# Changes to an antibody Fv against a GNAT-family N-acetylglutamate synthase

The surface covered by the starting antibody fragment comprised a hydrophobic patch formed by a helix and a strand, two flanking arginines, and an acidic stretch running from a strand into a loop. It belonged to a GNAT-family N-acetylglutamate synthase from Alphaproteobacteria. All structures were computer models, and effects on binding were predicted from them rather than measured.

Target sequence: MIRRAKAGDAVALARCIDDAYAPYRSRIADLPAVSEGIDKDIEDHLVFVAVLDDRILGGLVLVEKDGFALLANVAVDPRASGRGVGRGLIEHAEAACRQLRIDEMRLTTHVAMPENVRLYERLGWQRTGTFGNKMHMARTLPPSPTPAPNRAKGD

Starting design: VH: QVQLQQSGPRLVRPSQTLSLTCAISGDSISNEFYILSWIRQSPSRGLEWLGRTYYVELWNNKYAVSVESRITVNPDTSRNQFTLQLNSVTPEDTALYYCARPSTEIRSGWVFGYWGQGTLVTVSS VL: QSALTQPASVSGSPGQSITISCTGTSSDIGDGRRVHWYQQHPDKAPKVLLYEVSKRPSGVSSRFSGSKSGNTASLTISGLQAEDQADYHCQSFTDNGNRVFGGGTKLTVL

Predicted starting complex, target first:
Amino acid sequence: MIRRAKAGDAVALARCIDDAYAPYRSRIADLPAVSEGIDKDIEDHLVFVAVLDDRILGGLVLVEKDGFALLANVAVDPRASGRGVGRGLIEHAEAACRQLRIDEMRLTTHVAMPENVRLYERLGWQRTGTFGNKMHMARTLPPSPTPAPNRAKGD
Amino acid sequence: QVQLQQSGPRLVRPSQTLSLTCAISGDSISNEFYILSWIRQSPSRGLEWLGRTYYVELWNNKYAVSVESRITVNPDTSRNQFTLQLNSVTPEDTALYYCARPSTEIRSGWVFGYWGQGTLVTVSS
Amino acid sequence: QSALTQPASVSGSPGQSITISCTGTSSDIGDGRRVHWYQQHPDKAPKVLLYEVSKRPSGVSSRFSGSKSGNTASLTISGLQAEDQADYHCQSFTDNGNRVFGGGTKLTVL
């Protein structure tokens, strides 16, 4: 189940984020403290969690910006990898953007994490540039589907 | 089409709470739309965005830093309206207050296309 | 809060072109930021004049145009008319997602 994060989720979500980034810390010397301020993020931004059996399997931070939404973080518990949790979180964030009439999403990922770039590309995101160690990506959301016309049976 | 109608008192005493209501007709405040904002205008400060709410599974509030300790925006879906409460007012809160939201024709969700008529609130003893 | 800087007043004669500037920082007007313009006649609420730098809503004359260069957005009014006498406000965002307005520009048509 994917839902909005609550203030009480902050500790578990911070741990989920730290666990998701742990494999990269030995390879990326300047990896930021990606879980710092998650309690403030929950308060200020659209934060979603994927939950199973009262356990947080992943989280996503979506930040409203000038004419677009920033996908500031997506983290999945490594033990839940390959179960579609990341895709589900991103699709949930896309639905929230459509509800707010935000039709562009952006993110920045590290060039040393090429599996993330490939994941986003499979989800329809495009590379927009590289600056230093960072890959910038964007997605223009397709318009919300128009409901199919209700075809009345002939009388 | 969509109309925003404001109501509330025009005179408030210092230290009291300023309370204004914005009723929306022609659209629901909880549908696909929207970012419901309060904005005020004074000769010394011009237009000043105060805060907003929008509905994504829950109502999501954000306020300008200058007032965030004193402000609340409350949606009321049953009456299709939202309110501004500004606590502990001083004469510096004297201003023309507007509610605003995006229009339906502009795809940018943060452009204020519909405005209420404005309510001039005086904070004085 | 971060202020967008507009001239306090501008004047022009009928038929002339005038430009109103809106200057901020790279974090509120610079590369990739969107700027919106509102026109406000006396005793009326603001109305959208331009959005996303240069886009005109339906019903807004092509005499109104917009541009952006560096940290400055510009509103240009060509063929100035008496009814253009109004206040003009620019709007953008701060880095933390708050909306910010310029101080406003009073246009006088001579």
């Amino acid at each position: 189940m994917i839902r909005r994060a609550k203030a009480g989720d902050a500790v578990a979500l911070a741990r989920c984020i730290d666990d998701a980034y742990a494999p990269y810390r030995s390879r990326i010397a300047d990896l930021p403290a990606v879980s710092e301020g998650i309690d403030k993020d929950i308060e200020d931004h659209l934060v979603f969690v994927a939950v199973l059996d009262d356990r947080i399997l992943g989280g996503l931070v979506l930040v409203e910006k000038d004419g677009f939404a920033l996908l500031a973080n997506v983290a999945v518990d490594p033990r839940a990898s390959g179960r579609g949790v990341g895709r589900g979180l991103i699709e949930h964030a896309e639905a929230a953007c459509r509800q707010l009439r935000i039709d562009e999403m952006r993110l920045t990922t590290h060039v040393a994490m090429p599996e993330n770039v490939r994941l986003y590309e499979r989800l329809g995101w495009q590379r927009t540039g590289t600056f230093g160690n960072k890959m910038h990506m964007a997605r223009t959301l397709p318009p919300s589907p128009t409901p199919a016309p209700n075809r009345a049976k002939g009388d | 089409q969509v109309q925003l109608q404001q109501s509330g008192p025009r005179l408030v005493r210092p230290s009291q709470t300023l309370s204004l209501t914005c009723a929306i007709s022609g659209d629901s405040i909880s549908n696909e739309f929207y970012i419901l904002s309060w904005i005020r205008q004074s000769p010394s400060r011009g237009l000043e965005w105060l805060g907003r709410t929008y509905y994504v599974e829950l109502w999501n509030n954000k306020y300008a830093v200058s007032v965030e300790s004193r402000i609340t925006v409350n949606p009321d879906t049953s009456r299709n309206q939202f309110t501004l409460q500004l606590n502990s007012v001083t004469p510096e809160d004297t201003a023309l207050y507007y509610c605003a939201r995006p229009s339906t024709e502009i795809r940018s969700g943060w452009v204020f296309g519909y405005w209420g008529q404005g309510t001039l609130v005086t904070v004085s003893s | 809060q971060s202020a967008l800087t507009q001239p306090a007043s501008v004047s022009g004669s009928p038929g002339q072109s005038i430009t109103i500037s809106c200057t901020g920082t790279s974090s509120d007007i610079g590369d990739g930021r969107r700027v919106h313009w509102y026109q406000q006649h006396p005793d009326k609420a603001p109305k959208v004049l331009l959005y996303e730098v240069s886009k005109r809503p339906s019903g807004v004359s092509s005499r109104f145009s917009g541009s952006k260069s560096g940290n400055t957005a510009s509103l240009t009014i060509s063929g100035l008319q008496a009814e253009d006498q109004a206040d003009y406000h620019c709007q953008s965002f701060t880095d933390n997602g708050n909306r910010v307005f310029g101080g406003g520009t009073k246009l006088t048509v001579l």

Numbering is sequential along each chain. Binder residues carry a VH or VL prefix, and all others belong to the target.

Initially, CDR-H2 covered the hydrophobic patch (L46, F48 and L100) and hydrogen-bonded to R4 and H92. CDR-H1 and CDR-H3 met R101, VH R52 and VL R99 formed salt bridges with E64, and the VL loops lay against K65, D66 and G67. Each step altered the running best, at first the starting design.

## 1. VH E57Q

Introducing VH E57Q was predicted to lower binding. The glutamate had rested against R4, F48 and H92 and hydrogen-bonded to H92. Its negative charge may have suited the neighborhood of R4, but the variant could not be placed reliably enough to check this. The change was dropped.

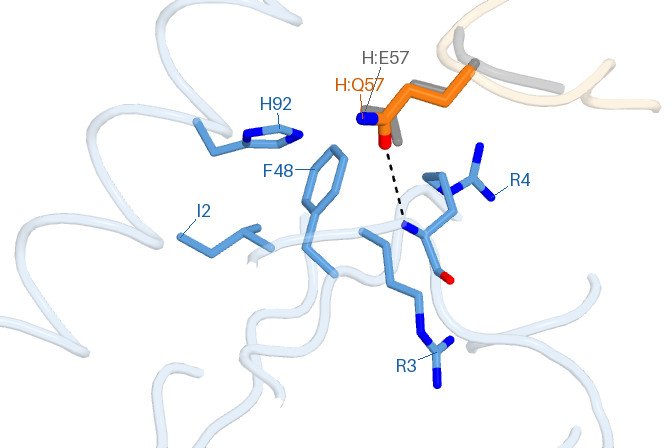
VH E57Q near R3, R4, F48 and H92, with the old side chain gray, the new one orange and target residues blue. The close-ups each come from a single predicted structure, whose polar contacts are dashed; only those that persist from model to model count as bonds in the text.

## 2. VH E32N

The binder with VH E32N was a predicted hit comparable to the running best, and was not kept. Asparagine settled against Q99, which glutamate had only grazed. VH Y54 gained a hydrogen bond to E64 while the VH S103 backbone lost one to R101, perhaps an even trade.

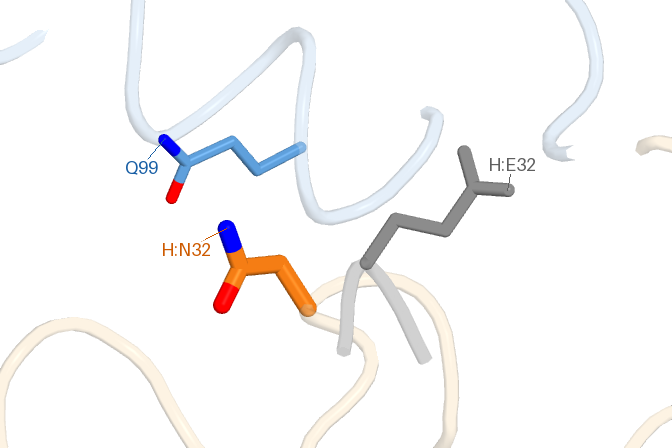
VH E32N beside Q99, with the old binder laid onto the new pose.

## 3. VH Y34P and VH S103G

After VH Y34P and VH S103G, modelled binding improved, giving a new running best. Tyrosine had touched and hydrogen-bonded to R101, whereas proline made no lasting contact. Glycine kept serine's backbone hydrogen bond to R101.

The binder shifted, bringing VH I35 onto L100, VH V56 onto A96 and VH P102 onto R101. VH V56 lost its contacts with R4 and L100, and VH L58 left R4. Smaller side chains may have allowed a better seating, but neither change was tested alone.

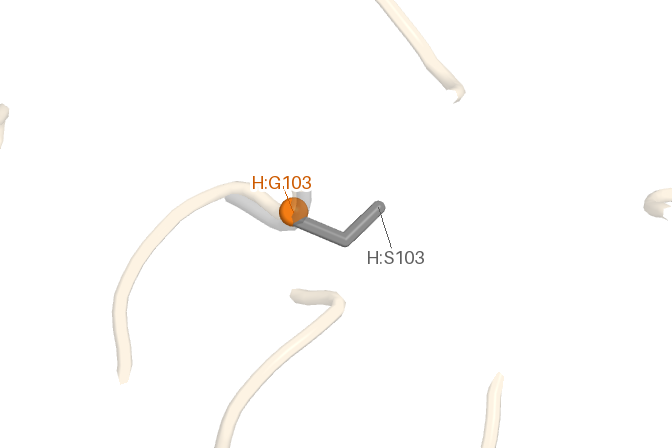
VH S103G, with the old binder laid onto the new pose and no target residue near enough to draw.

## 4. VH Y54H

Carrying VH Y54H, the binder was expected to bind worse, and was set aside. Histidine lay against L100 as tyrosine had. In a shifted pose, VH V56 and VH L58 recovered the contacts lost in step 3, but VH I35 left L100. The more polar ring may have been a poor neighbor for this leucine.

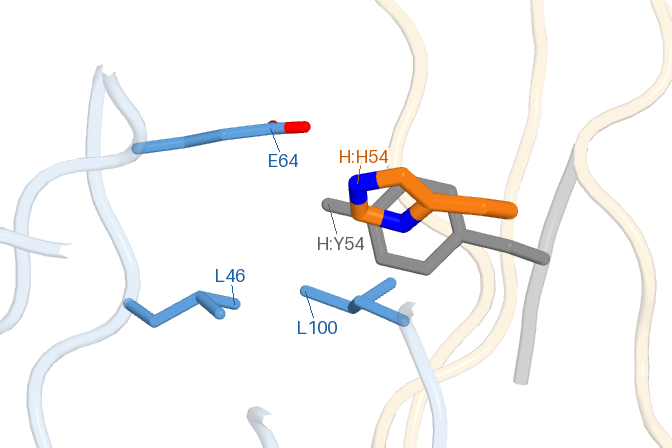
VH Y54H near L46, E64 and L100.

## 5. VH Y54S

With VH Y54S, the predicted association seemed to hold, and tyrosine stayed. Serine only brushed L100, but the pose moved and VH V56 regained both L100 and its backbone hydrogen bond to R4, possibly compensating. An aromatic ring thus appeared dispensable, and polarity alone could not explain the histidine result.

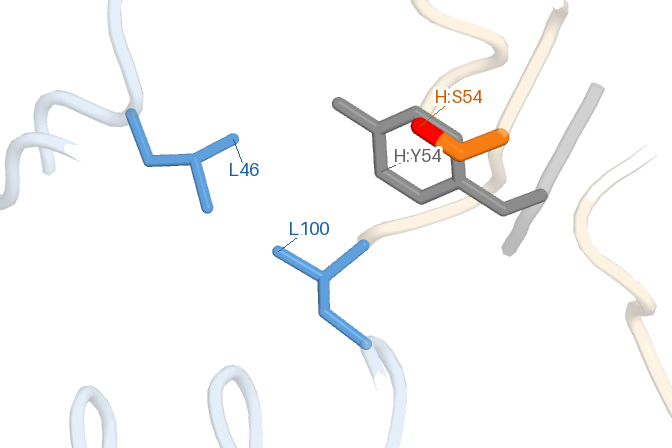
VH Y54S near L46 and L100.

## 6. VH I106V and VH R107Q

Introducing VH I106V and VH R107Q was predicted to leave binding intact. Valine preserved isoleucine's hydrogen bond to R101, which came from the backbone, and glutamine skimmed the target much as arginine had. Neither change was carried forward.

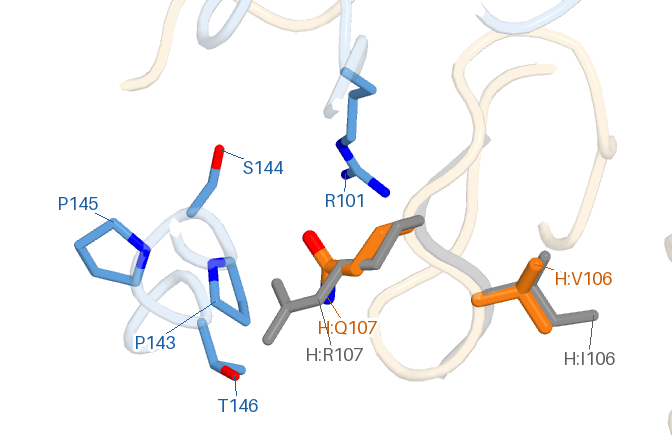
VH I106V and VH R107Q near R101 and the stretch from P143 to T146.

## 7. VL F93L

The binder with VL F93L was computed to be a comparable hit, so the running best stood. Phenylalanine had contacted K65 and D66, while leucine retained only D66. A smaller hydrophobic group apparently sufficed here.

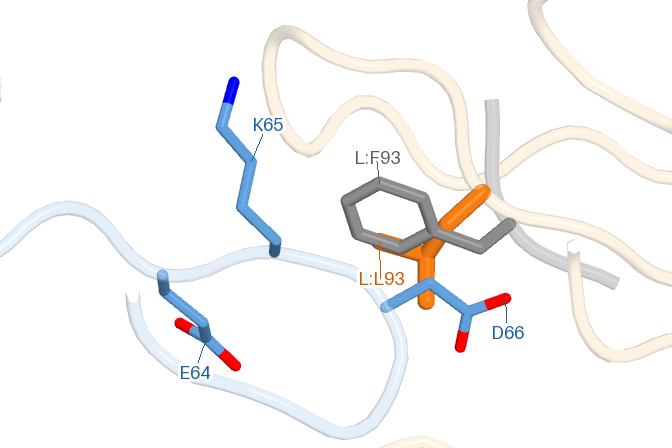
VL F93L beside E64, K65 and D66.

## 8. VH E32R and VH I35V

After VH E32R and VH I35V, modelled binding deteriorated, and both were discarded. Arginine replaced a glutamate with no stable contact and only grazed P149 and N150. Valine scarcely reached L100, against which isoleucine had packed. As the pose shifted, VH V56 gained L100 and VH I106 lost its hydrogen bond to R101. Shortening the isoleucine was a plausible cause, though the paired change left this unproven.

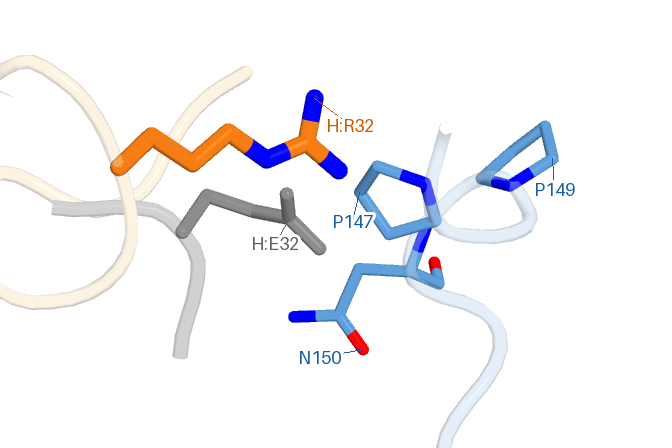
VH E32R near P147, P149 and N150.

## 9. VH R52L

Carrying VH R52L, the binder was predicted to bind worse, so arginine was retained. Its salt bridge to E64 disappeared, and leucine found no consistent partner. The shifted binder regained the backbone hydrogen bond from VH V56 to R4, which apparently did not make up for the lost charge pair.

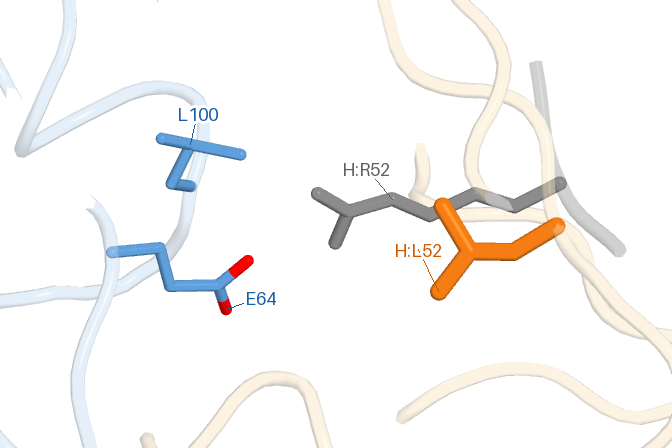
VH R52L near E64 and L100.

## 10. VH G103S and VH W110Y

With VH G103S and VH W110Y, the computed association seemed to deteriorate sharply, and the pair was rejected. Serine kept the backbone hydrogen bond to R101. Tyrosine hydrogen-bonded to E64 as tryptophan had, and added packing there and a hydrogen bond to the K65 backbone. VH F33 gained contact with R101, while VH E57 lost its packing against H92. These contacts did not explain so large a decline.

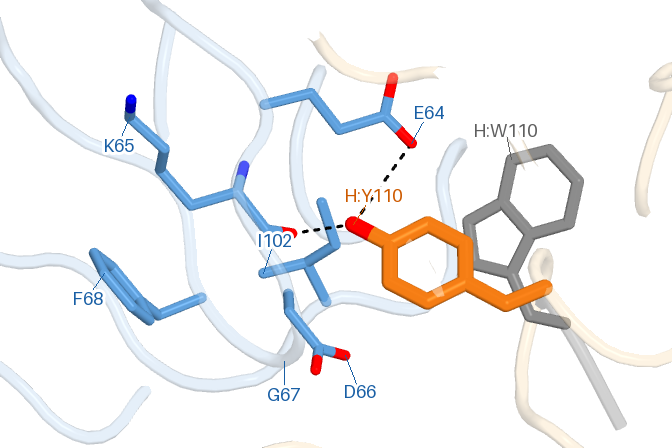
VH W110Y beside I102 and the stretch from E64 to F68.

## 11. VH R52M

Introducing VH R52M was predicted to lower binding greatly, and it was not adopted. No dependable pose emerged, but uncharged methionine could not replace arginine's salt bridge to E64. Together with the leucine result, this suggested that the position needed positive charge rather than hydrophobic bulk.

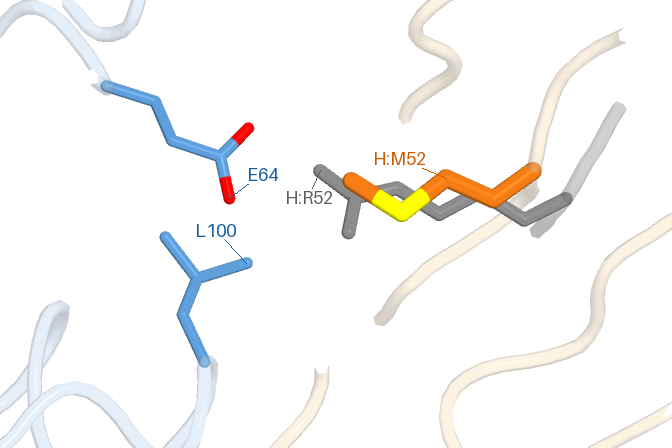
VH R52M near E64 and L100.

## 12. VH W110F

The binder with VH W110F was a stronger predicted hit and became the running best. Phenylalanine gave up tryptophan's hydrogen bond to E64 but nestled against E64, K65, D66, G67 and I102. In the adjusted pose, backbone hydrogen bonds to R101 from VH R107 and VH G109 replaced the one from VH I106, although VH R107 also brought its positive charge near R101. The smaller nonpolar ring probably let CDR-H3 fit more closely.

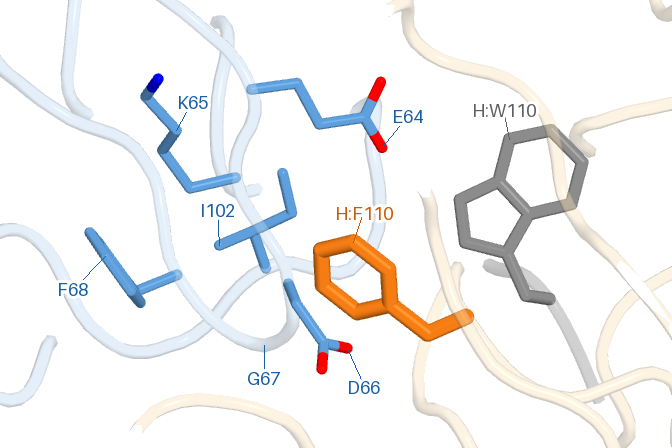
VH W110F beside I102 and the stretch from E64 to F68.

## 13. VL R34H

After VL R34H, modelled binding deteriorated, and the change was dropped. Arginine had made a salt bridge to E104, a backbone hydrogen bond to D66 and contact with G67, despite lying near R106. Histidine merely rested on D66.

The binder moved, gaining hydrogen bonds from VH S108 and VL H36 to D66 and from VH K62 to the D44 backbone. However, VH I35 lost its packing against R101, and VH R107 and VH G109 their hydrogen bonds to it. The losses at E104 and R101 likely outweighed the gains.

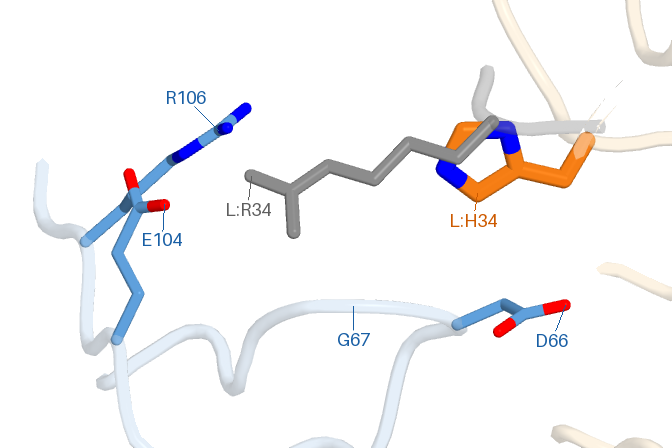
VL R34H near D66, G67, E104 and R106.

## 14. VH E57D

Carrying VH E57D, the binder was expected to bind better, and it became the running best. Aspartate gave up glutamate's contact with R3 and hydrogen bond to the R4 backbone. It still touched R4 and hydrogen-bonded to H92, and now also packed against H92. Elsewhere, VH R107 settled onto R101. The shorter side chain may have fitted H92 better while preserving the charge that glutamine had lacked.

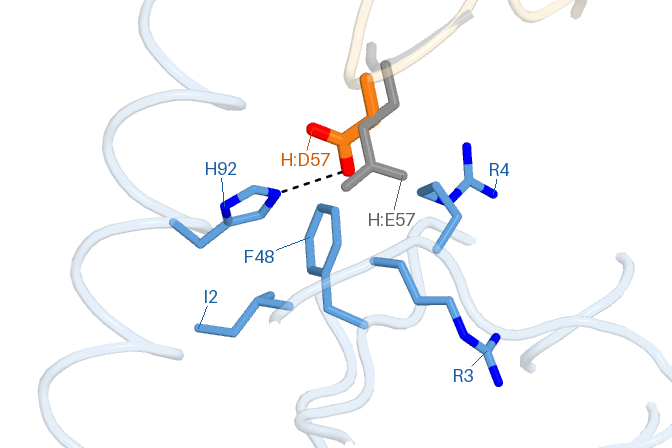
VH E57D near R3, R4, F48 and H92.

## 15. VH R107E and VH S108W

With VH R107E and VH S108W, the predicted association seemed to deteriorate, and neither was kept. Although opposite in charge to R101, glutamate hardly reached it, losing arginine's packing and backbone hydrogen bond. Tryptophan, like serine, only skimmed R101. The shifted pose also cost VH F110 its contacts with E64 and K65, and VL R34 its hydrogen bond to D66. Either change could have unsettled the loop.

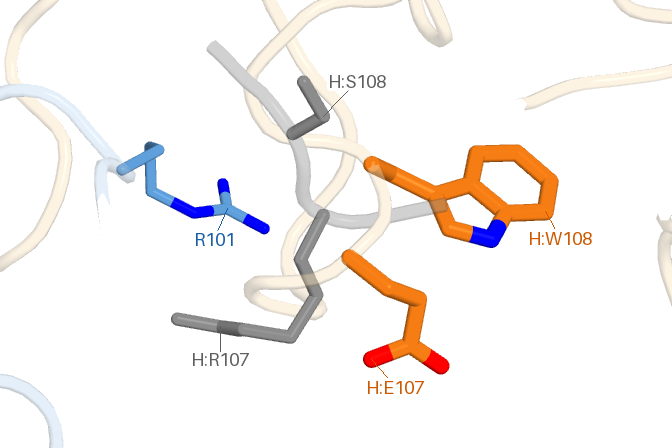
VH R107E and VH S108W beside R101.

## 16. VH S30T

Introducing VH S30T was predicted to leave binding intact, and serine stayed. Neither residue made persistent contact with the target. Backbone hydrogen bonds to R101 were lost from VH G103 and VH R107 and one was gained from VH E32, with little apparent net effect.

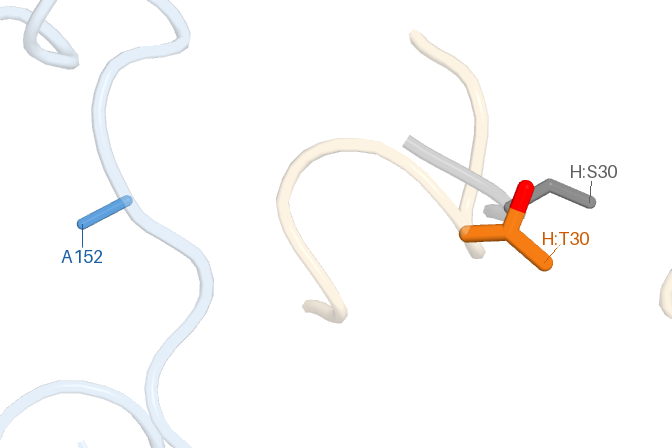
VH S30T near A152.

## 17. VH G103E and VH F110Y

After VH G103E and VH F110Y, modelled binding deteriorated, and the running best stood. Glutamate kept the backbone hydrogen bond to R101 but formed no salt bridge. Tyrosine lost phenylalanine's contacts with E64, K65, G67 and I102, and only grazed L100. As the pose moved, VH I106 gained a hydrogen bond to R101, VH R107 lost its hold there, and VL R34 lost its hydrogen bond to D66. The added hydroxyl, the loss of glycine, or both may have spoiled the fit.

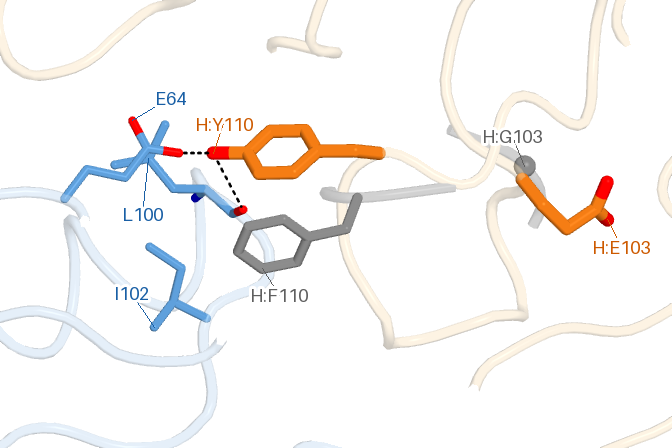
VH G103E and VH F110Y near E64, L100 and I102, with the old binder laid onto the new pose.

## The final design

The overall best came from step 14. It combined VH Y34P, VH E57D, VH S103G and VH W110F, and was confidently modelled and predicted to bind far better than the starting design.

Final design: VH: QVQLQQSGPRLVRPSQTLSLTCAISGDSISNEFPILSWIRQSPSRGLEWLGRTYYVDLWNNKYAVSVESRITVNPDTSRNQFTLQLNSVTPEDTALYYCARPGTEIRSGFVFGYWGQGTLVTVSS VL: QSALTQPASVSGSPGQSITISCTGTSSDIGDGRRVHWYQQHPDKAPKVLLYEVSKRPSGVSSRFSGSKSGNTASLTISGLQAEDQADYHCQSFTDNGNRVFGGGTKLTVL

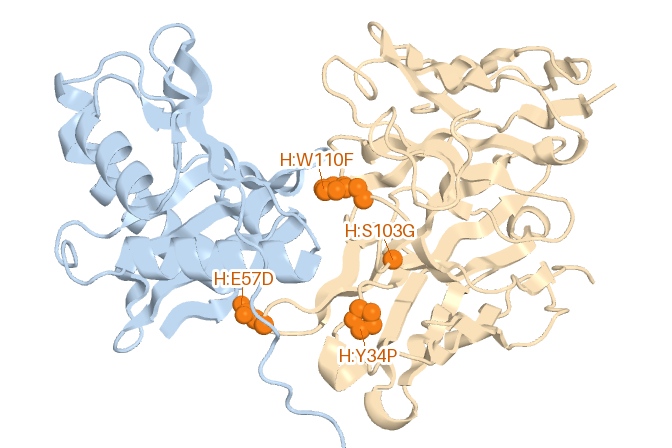
The whole final complex, with the target pale blue, the binder pale orange and side chains that differ from the start as orange spheres.

The predictions favored charge pairing at the target's acidic residues, with VH R52 facing E64 (alongside the untested VL R99) and VL R34 facing E104. They preferred a short acidic side chain, VH D57, by R4 and H92, and a compact nonpolar ring, VH F110, between I102 and the stretch from E64 to G67. VH I35 and VH V56 covered the hydrophobic patch, while VH Y54 tolerated serine and VL F93 tolerated leucine. R101 was held largely by the CDR-H3 backbone at VH G103, VH R107 and VH G109.

The models argued against removing the charge at VH 52, VH 57 or VL 34, and against histidine at VH 54. They also disfavored shortening VH I35, replacing VH G103, placing tyrosine at VH 110, and adding acidic or bulky side chains beside R101, although those changes were tried only in pairs.